# Fitting an antibody Fv to peroxisome biogenesis protein 5-like

The binder covers a surface of helices and loops, rich in both acidic and basic side chains, on peroxisome biogenesis protein 5-like from flowering plants (Mesangiospermae).

Target sequence: MALDLKPNYVRAWANMGISYANQGMHEDSIRYYVRALAMNPKADNAWQYLRISLSCASRNDMFEACDSRNIDVLQKEFPL

Starting binder: VH: QVQLKQSGPGLVQPSQSLSITCTVSGFSLEDARIHWVRQSPGKGLEWLGVIFVSGSTKYNTPFTSRLSINKDNSKSQVFFKMNSLQSNDTAIYYCARGDYPHRNVLKYWGQGTLVTVSA VL: DILLTQSPVILSVSPGERVSFSCRASQSIGNKLHWYQQRTNGSPRLLIKYASTLESGIPSRFSGSGSGTDFTLSINSVESEDIADYYCQQSAQYPLTFGAGTKLELK

Backbone model:
Amino acid sequence: MALDLKPNYVRAWANMGISYANQGMHEDSIRYYVRALAMNPKADNAWQYLRISLSCASRNDMFEACDSRNIDVLQKEFPL
Amino acid sequence: QVQLKQSGPGLVQPSQSLSITCTVSGFSLEDARIHWVRQSPGKGLEWLGVIFVSGSTKYNTPFTSRLSINKDNSKSQVFFKMNSLQSNDTAIYYCARGDYPHRNVLKYWGQGTLVTVSA
Amino acid sequence: DILLTQSPVILSVSPGERVSFSCRASQSIGNKLHWYQQRTNGSPRLLIKYASTLESGIPSRFSGSGSGTDFTLSINSVESEDIADYYCQQSAQYPLTFGAGTKLELK
């Protein structure tokens, strides 16, 4: 599926993250959540989903970046 | 050209420490994960750990008490140190860069460092 | 930890034959299975990533298939340069793990 980069597709990126998380593909879900949050840093639900996926992926080293909402650090670690 | 070049001693006395430097070129360490893998007759290919883009690390459970991975982004160097070596630590040690964007598929490998632990 | 079981331990074939390598995971790993070739005195060389994606620069006689727990690497016409050990590796979870390998030799 090709994703459109228009601003109103933030939900599409988050939905891809949810789909990967439901398949147990947690590092993939992280990448899509981070992309969505780069577009809309105020999406509180996506921050919570990211926190869960980081735990499931055994990336607890990234909890502080997630909790402080440091999107630049997260994008550098988890690019698409 | 992406390259990972390894240095360090090949012969180590029991109970001593192993230090290997992986010097990289053709990419920035700020954008890469560097994994360490060893290969021995007894255990085959064994993942030891990784230093992430951020500089944080993750180690395979048996090595958490004696393995330290660090890096200096400005020198393009990754430093591997493992303490308290015994004979079953004899192996070829590799550094490897993960493939972009997922970084846990090991596309680029160093040449390997044969480490022999002698009596 | 995810155990990867490769079979057989050794494959002996004649040049031009088709050969297949098996890797079985102890739990489902989706498509997070990768294949490496290692020639004598060489470092591992990535062949196939994500079960079926051929790495750039790898000859088209190599292919990969499978998902979940059962994965296959195939060479459709073996050449003498393919004499090597072949390993699978999973990236679904830490620690990353490798299979024990399959040795390919020519008769």
């Amino acid at each position: 599926m090709a994703l459109d980069l228009k601003p109103n597709y933030v939900r599409a990126w988050a939905n891809m993250g949810i789909s990967y998380a439901n398949q147990g593909m947690h590092e993939d879900s992280i990448r899509y959540y981070v992309r969505a949050l780069a577009m809309n840093p105020k999406a509180d639900n996506a921050w919570q989903y990211l926190r869960i996926s980081l735990s499931c992926a055994s990336r607890n080293d990234m909890f502080e970046a997630c909790d402080s909402r440091n999107i630049d650090v997260l994008q550098k670690e988890f690019p698409l | 050209q992406v390259q990972l070049k390894q240095s360090g001693p090949g012969l180590v006395q029991p109970s001593q420490s192993l230090s290997i430097t992986c010097t990289v070129s053709g990419f920035s360490l700020e954008d890469a994960r560097i994994h360490w893998v060893r290969q021995s007759p007894g255990k085959g290919l064994e993942w030891l750990g990784v230093i992430f883009v951020s500089g944080s690390t993750k180690y395979n459970t048996p090595f958490t008490s004696r393995l330290s991975i660090n890096k200096d982004n400005s020198k393009s160097q990754v430093f591997f140190k493992m303490n308290s070596l015994q004979s079953n630590d004899t192996a070829i040690y590799y550094c490897a860069r993960g493939d972009y964007p997922h970084r846990n598929v090991l596309k680029y490998w160093g040449q390997g460092t044969l480490v022999t632990v002698s009596a | 930890d995810i155990l990867l079981t490769q079979s057989p331990v050794i494959l002996s074939v004649s040049p031009g034959e088709r050969v297949s390598f098996s890797c079985r995971a102890s739990q489902s790993i989706g498509n997070k299975l990768h294949w490496y070739q290692q020639r004598t005195n060489g470092s591992p060389r990535l062949l196939i990533k994500y079960a079926s994606t051929l790495e750039s620069g790898i000859p088209s006689r190599f292919s990969g298939s499978g998902s979940g727990t059962d994965f296959t690497l195939s060479i459709n016409s073996v050449e003498s340069e393919d004499i090597a050990d072949y390993y699978c590796q999973q990236s679904a979870q830490y620690p990353l793990t490798f299979g024990a390998g399959t040795k390919l030799e020519l008769k």

Every structure and effect on binding described here is computed, not measured. Binder residues are marked VH or VL, and unmarked residues are the target's. Numbering runs sequentially along each chain.

## VH p.Ser56Thr/p.Lys58Arg

In CDR-H2, VH Ser56 hydrogen-bonds to Asp61, and VH Lys58 to the Ser58 backbone. Assume both are enlarged. Is binding predicted to drop?

Result: Yes, it is predicted to drop sharply, and the starting design stays. The mutant cannot be placed reliably, perhaps because this edge lacks room for bulkier groups.

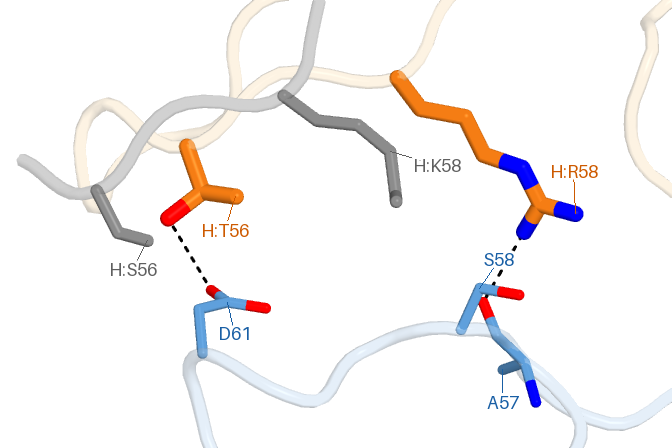
VH p.Ser56Thr/p.Lys58Arg near Ala57, Ser58 and Asp61, with old side chains gray, new ones orange and target residues blue. Throughout, dashed lines are the polar contacts of just the one model drawn; only those that persist from model to model count as bonds in the text.

## VH p.Tyr100Lys / VL p.Lys32Ser

VH Tyr100 in CDR-H3 rests against Pro79, while VL Lys32 in CDR-L1 forms a salt bridge with Asp28. How do these mutations change affinity?

Result: They probably leave it about unchanged, and are not kept. VH Lys100 only grazes Pro79, but VL Ser32 hydrogen-bonds to Asp28, and VL gains contacts with Gln23 and Met25. Gains and losses may cancel.

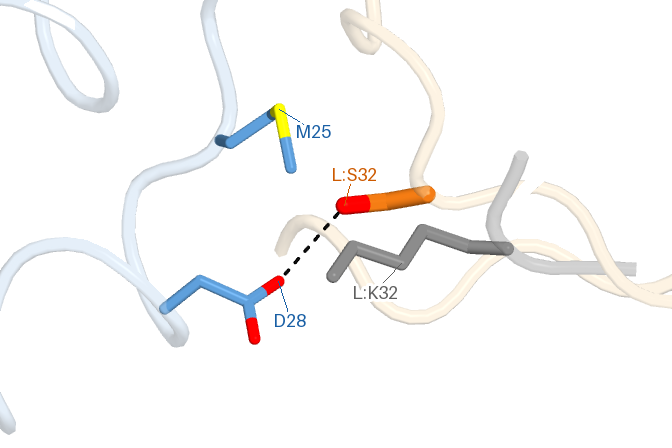
VL p.Lys32Ser beside Met25 and Asp28.

## VH p.Val53Asn

VH Val53 in CDR-H2 lies against Lys76 and Glu77, its backbone hydrogen-bonding to the latter. Can you tell whether asparagine damages the interface?

Result: Yes, binding likely suffers greatly, and no dependable complex emerges. A polar amide may be a poor partner for the hydrocarbon stems of those charged residues.

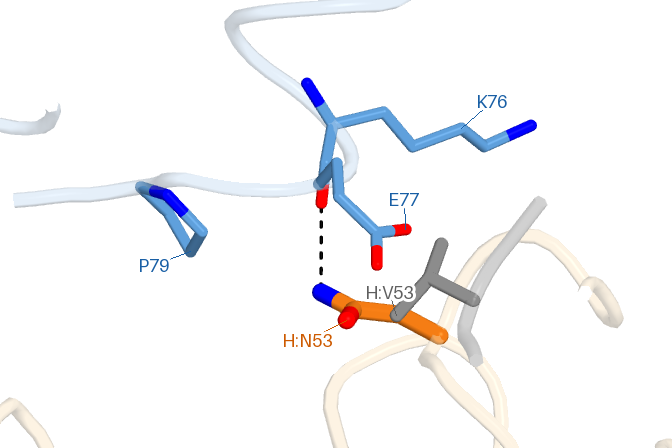
VH p.Val53Asn with Lys76, Glu77 and Pro79.

## VH p.Glu30Asp/p.Asn104Leu

VH Glu30 in CDR-H1 forms a salt bridge with Lys76, and VH Asn104 in CDR-H3 hydrogen-bonds to Glu27. Would you say these mutations favour or disfavour binding?

Result: They are predicted to disfavour it. Both new residues scarcely reach their partners, plausibly because aspartate is shorter and leucine's side chain cannot hydrogen-bond.

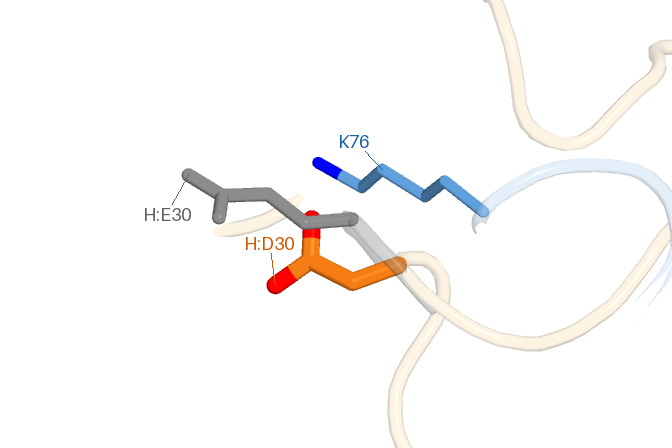
VH p.Glu30Asp near Lys76.

## VH p.Phe52Gln/p.Ser56Thr

In CDR-H2, VH Phe52 sits against Arg59, Asp61 and Glu77, while VH Ser56 hydrogen-bonds to Asp61. If only these two changed, would binding remain the same?

Result: No, it is expected to fall steeply, with no trustworthy placement. Losing the broad aromatic face may matter, but the threonine, shared with an earlier poor mutant, is also suspect.

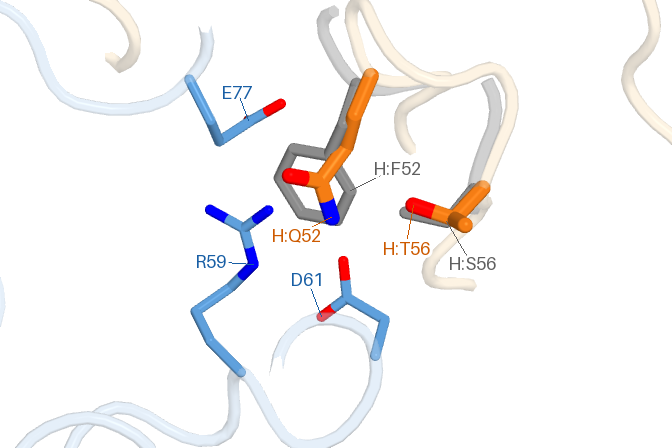
VH p.Phe52Gln/p.Ser56Thr laid onto the earlier pose, with Arg59, Asp61 and Glu77.

## VL p.Lys32Ser

Here VL Lys32, the salt-bridge partner of Asp28, changes alone. Does serine bring about stronger binding than that of the running best?

Result: Yes, stronger binding is predicted, and this becomes the running best. VL Ser32 merely brushes Met25 and Asp28, but VL Ser28 and VL Gly30 gain hydrogen bonds to the Gln23 backbone, and VL Asn31 meets Met25. A smaller side chain seems to let the loop settle. By comparison, VH p.Tyr100Lys apparently cancels this benefit in the earlier pair.

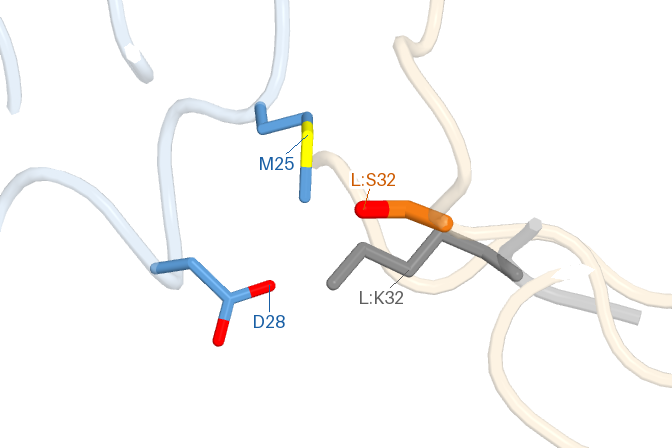
VL p.Lys32Ser with Met25 and Asp28.

## VH p.Val53Lys/p.His102Ser

VH Val53 contacts Lys76 and Glu77, and VH His102 in CDR-H3 hydrogen-bonds to Arg31. Suppose both mutations are introduced. Is binding predicted to drop?

Result: Yes, a large drop is predicted, and the binding geometry becomes uncertain. Lysine beside Lys76 could be repelled, though neither mutation is tested alone.

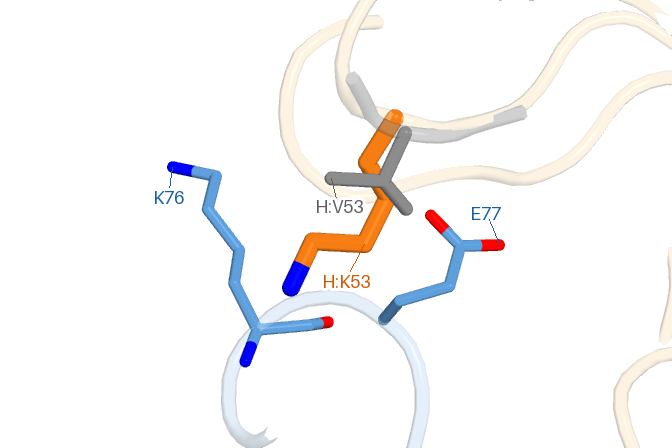
VH p.Val53Lys laid onto the earlier pose, near Lys76 and Glu77.

## VH p.Pro101Glu / VL p.Gln93Arg

VH Pro101 in CDR-H3 nestles against Pro79 and Leu80, and VL Gln93 in CDR-L3 against Ala57. How does adding these charges change affinity?

Result: It probably lowers it. The VH Glu101 backbone hydrogen-bonds to Arg31 and VL Arg93 skims Gly24, while VL Ala92 loses its backbone bonds to His26 and Glu27. Charged groups may suit the former nonpolar partners poorly.

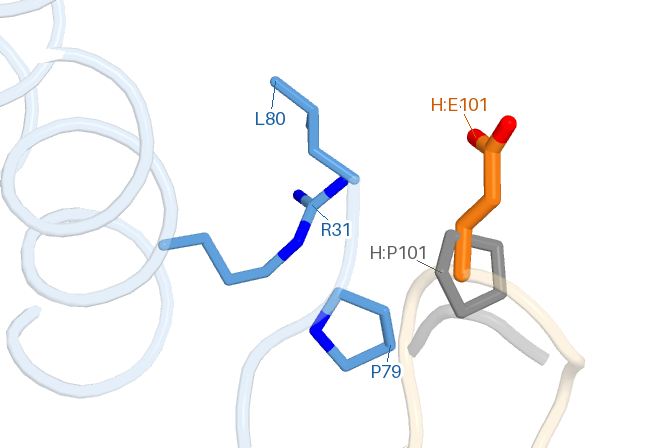
VH p.Pro101Glu with Arg31, Pro79 and Leu80.

## VH p.Asn104Pro / VL p.Ala92Ser

VH Asn104 now only grazes Glu27. VL Ala92 in CDR-L3 bonds backbone to backbone with His26 and Glu27. Can you tell whether this pair of mutations damages the interface?

Result: No, it likely benefits binding, and both are carried forward. VH Pro104 leans on Glu27, while VL Ser92 keeps the backbone bonds and adds a hydrogen bond to the Gly24 backbone. Proline's rigidity or serine's hydroxyl may outweigh the packing lost by VH Tyr100 and VH Pro101.

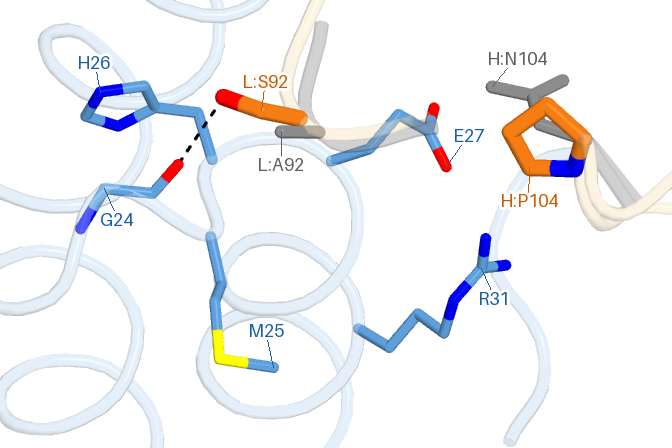
VH p.Asn104Pro / VL p.Ala92Ser with Gly24, Met25, His26, Glu27 and Arg31.

## VH p.Ser56Arg/p.Arg103Gln

VH Ser56 hydrogen-bonds to Asp61, and VH Arg103 in CDR-H3 lies against the like-charged Arg31. Do these mutations favour or disfavour binding?

Result: They strongly disfavour predicted binding. The binder sits differently, with VH Arg56 at Gly24 and VH Gln103 against Tyr49. Arginine may not fit the serine's space, although either mutation could be responsible.

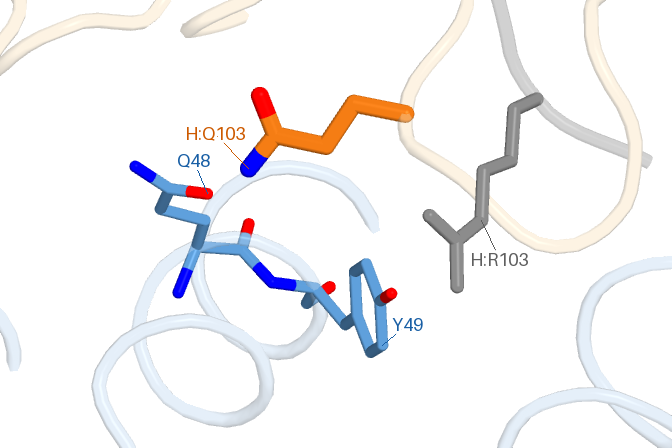
VH p.Arg103Gln near Gln48 and Tyr49, with the earlier binder laid onto the mutant's pose.

## VH p.Glu30Trp

VH Glu30 now has only faint contact with Lys76. If tryptophan here were the only difference from the running best, would binding remain the same?

Result: No, it is expected to decrease greatly, with no reliable bound arrangement. So faint a contact does not explain the loss.

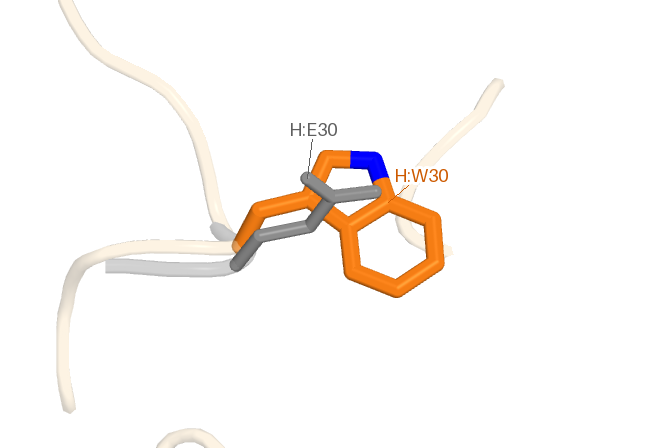
VH p.Glu30Trp laid onto the earlier pose, with no target residue near enough to draw.

## VH p.Ser54Val

VH Ser54 in CDR-H2 just reaches Glu77. Does valine bring about stronger binding than that of the running best?

Result: No, modelled binding weakens. VH Val54 gains packing and a backbone hydrogen bond with Glu77, but the binder shifts, losing the VL bonds to Gln23 and the VH Pro104 packing against Glu27. The local gain seems to cost more elsewhere.

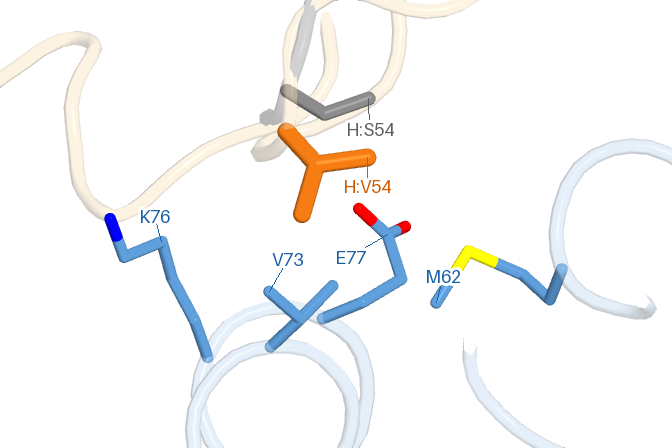
VH p.Ser54Val with Met62, Val73, Lys76 and Glu77.

## VH p.Ser54Val / VL p.Asn31Arg

VH Ser54 brushes Glu77, while VL Asn31 in CDR-L1 rests on Met25. Assume they change together. Is binding predicted to drop?

Result: No, it is predicted to rise, and both join the running best. VH Val54 fits against Lys76 and Glu77, VL Arg31 lies on Met25, and the Gln23 bonds survive. Arginine therefore makes the difference when valine is present, perhaps by steadying VL with its long stem.

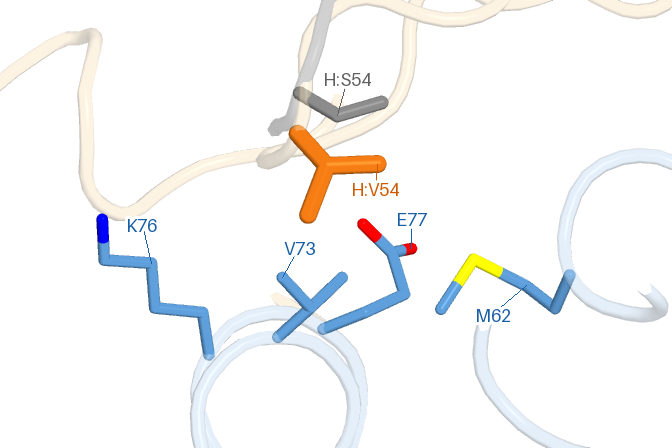
VH p.Ser54Val beside Met62, Val73, Lys76 and Glu77.

## VH p.Arg33His/p.Arg103Ile

VH Arg33 in CDR-H1 forms salt bridges with Glu27 and Glu77. VH Arg103 touches Arg31 and hydrogen-bonds to the Leu80 backbone. How does replacing both change affinity?

Result: It probably lowers it greatly, and no convincing complex forms. Histidine, shorter and mostly neutral, is unlikely to span the glutamates, though the isoleucine may contribute.

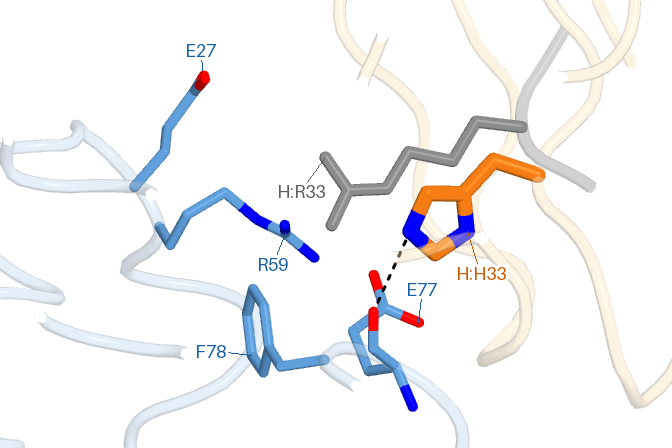
VH p.Arg33His with Glu27, Arg59, Glu77 and Phe78.

## VH p.Arg33Tyr/p.Val53Gly

VH Arg33 links Glu27 and Glu77, and VH Val53 covers Lys76 and Glu77. Can you tell whether these mutations damage the interface?

Result: Yes, binding likely suffers severely, and the binder's position is unresolved. Removing both the charge and the nonpolar cover around Glu77 is a plausible cause.

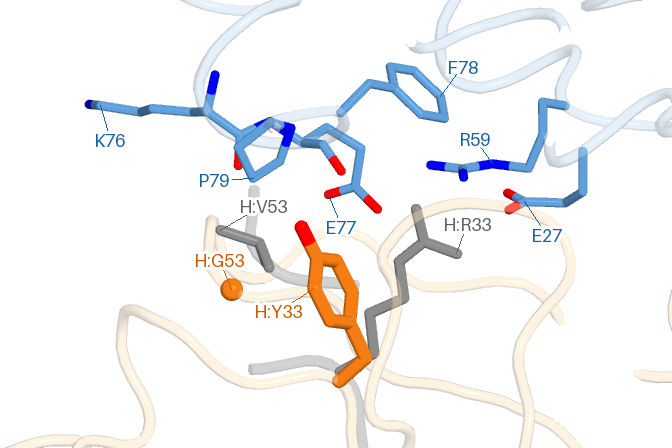
VH p.Arg33Tyr/p.Val53Gly laid onto the earlier pose, near Glu27, Arg59, Lys76 and Glu77.

## VL p.Ser28Lys/p.Gly30Ser

In CDR-L1, VL Ser28 and VL Gly30 both hydrogen-bond to the Gln23 backbone. Would you say enlarging them favours or disfavours binding?

Result: It heavily disfavours computed binding. VL Lys28 finds no lasting partner, and VL Ser30 meets Met25, which VL Arg31 and VL Tyr50 release. The loop may need small residues to follow the target's backbone.

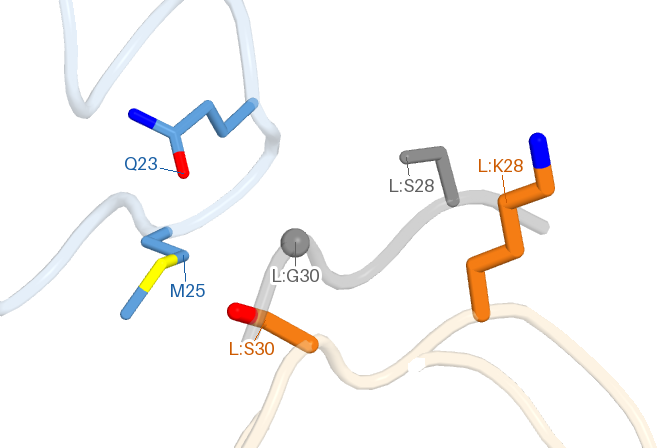
VL p.Ser28Lys/p.Gly30Ser with Gln23 and Met25.

## What this target wants from a binder

The overall best carries VH p.Ser54Val/p.Asn104Pro and VL p.Asn31Arg/p.Lys32Ser/p.Ala92Ser, and is predicted to bind far better than the start.

Final binder: VH: QVQLKQSGPGLVQPSQSLSITCTVSGFSLEDARIHWVRQSPGKGLEWLGVIFVVGSTKYNTPFTSRLSINKDNSKSQVFFKMNSLQSNDTAIYYCARGDYPHRPVLKYWGQGTLVTVSA VL: DILLTQSPVILSVSPGERVSFSCRASQSIGRSLHWYQQRTNGSPRLLIKYASTLESGIPSRFSGSGSGTDFTLSINSVESEDIADYYCQQSSQYPLTFGAGTKLELK

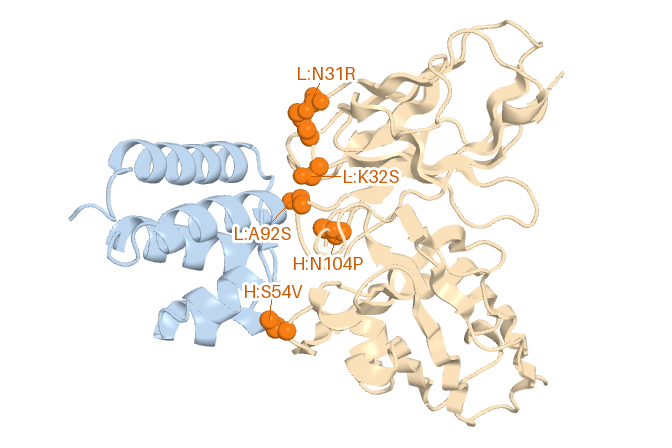
The final complex, with the target pale blue, the binder pale orange and side chains that differ from the start as orange spheres.

In VH, the predictions favour a long positive side chain, VH Arg33, between Glu27 and Glu77. Nonpolar VH Phe52 and VH Val53 cover the stems of charged residues, while small, polar VH Ser56 meets Asp61.

In VL, they favour a compact loop, with VL Ser28 and VL Gly30 along the Gln23 backbone and VL Ser32 in place of a salt-bridging lysine. VL Ser92 by Gly24 and VH Pro104 by Glu27 are supported as a pair, and VH Val54 helps only alongside VL Arg31 on Met25.

The predictions argue against asparagine in place of VH Val53 and tryptophan in place of VH Glu30. They also discourage replacing VH Arg33 or VH Arg103, and enlarging VH Ser56, VL Ser28 or VL Gly30, although that evidence comes from paired mutations.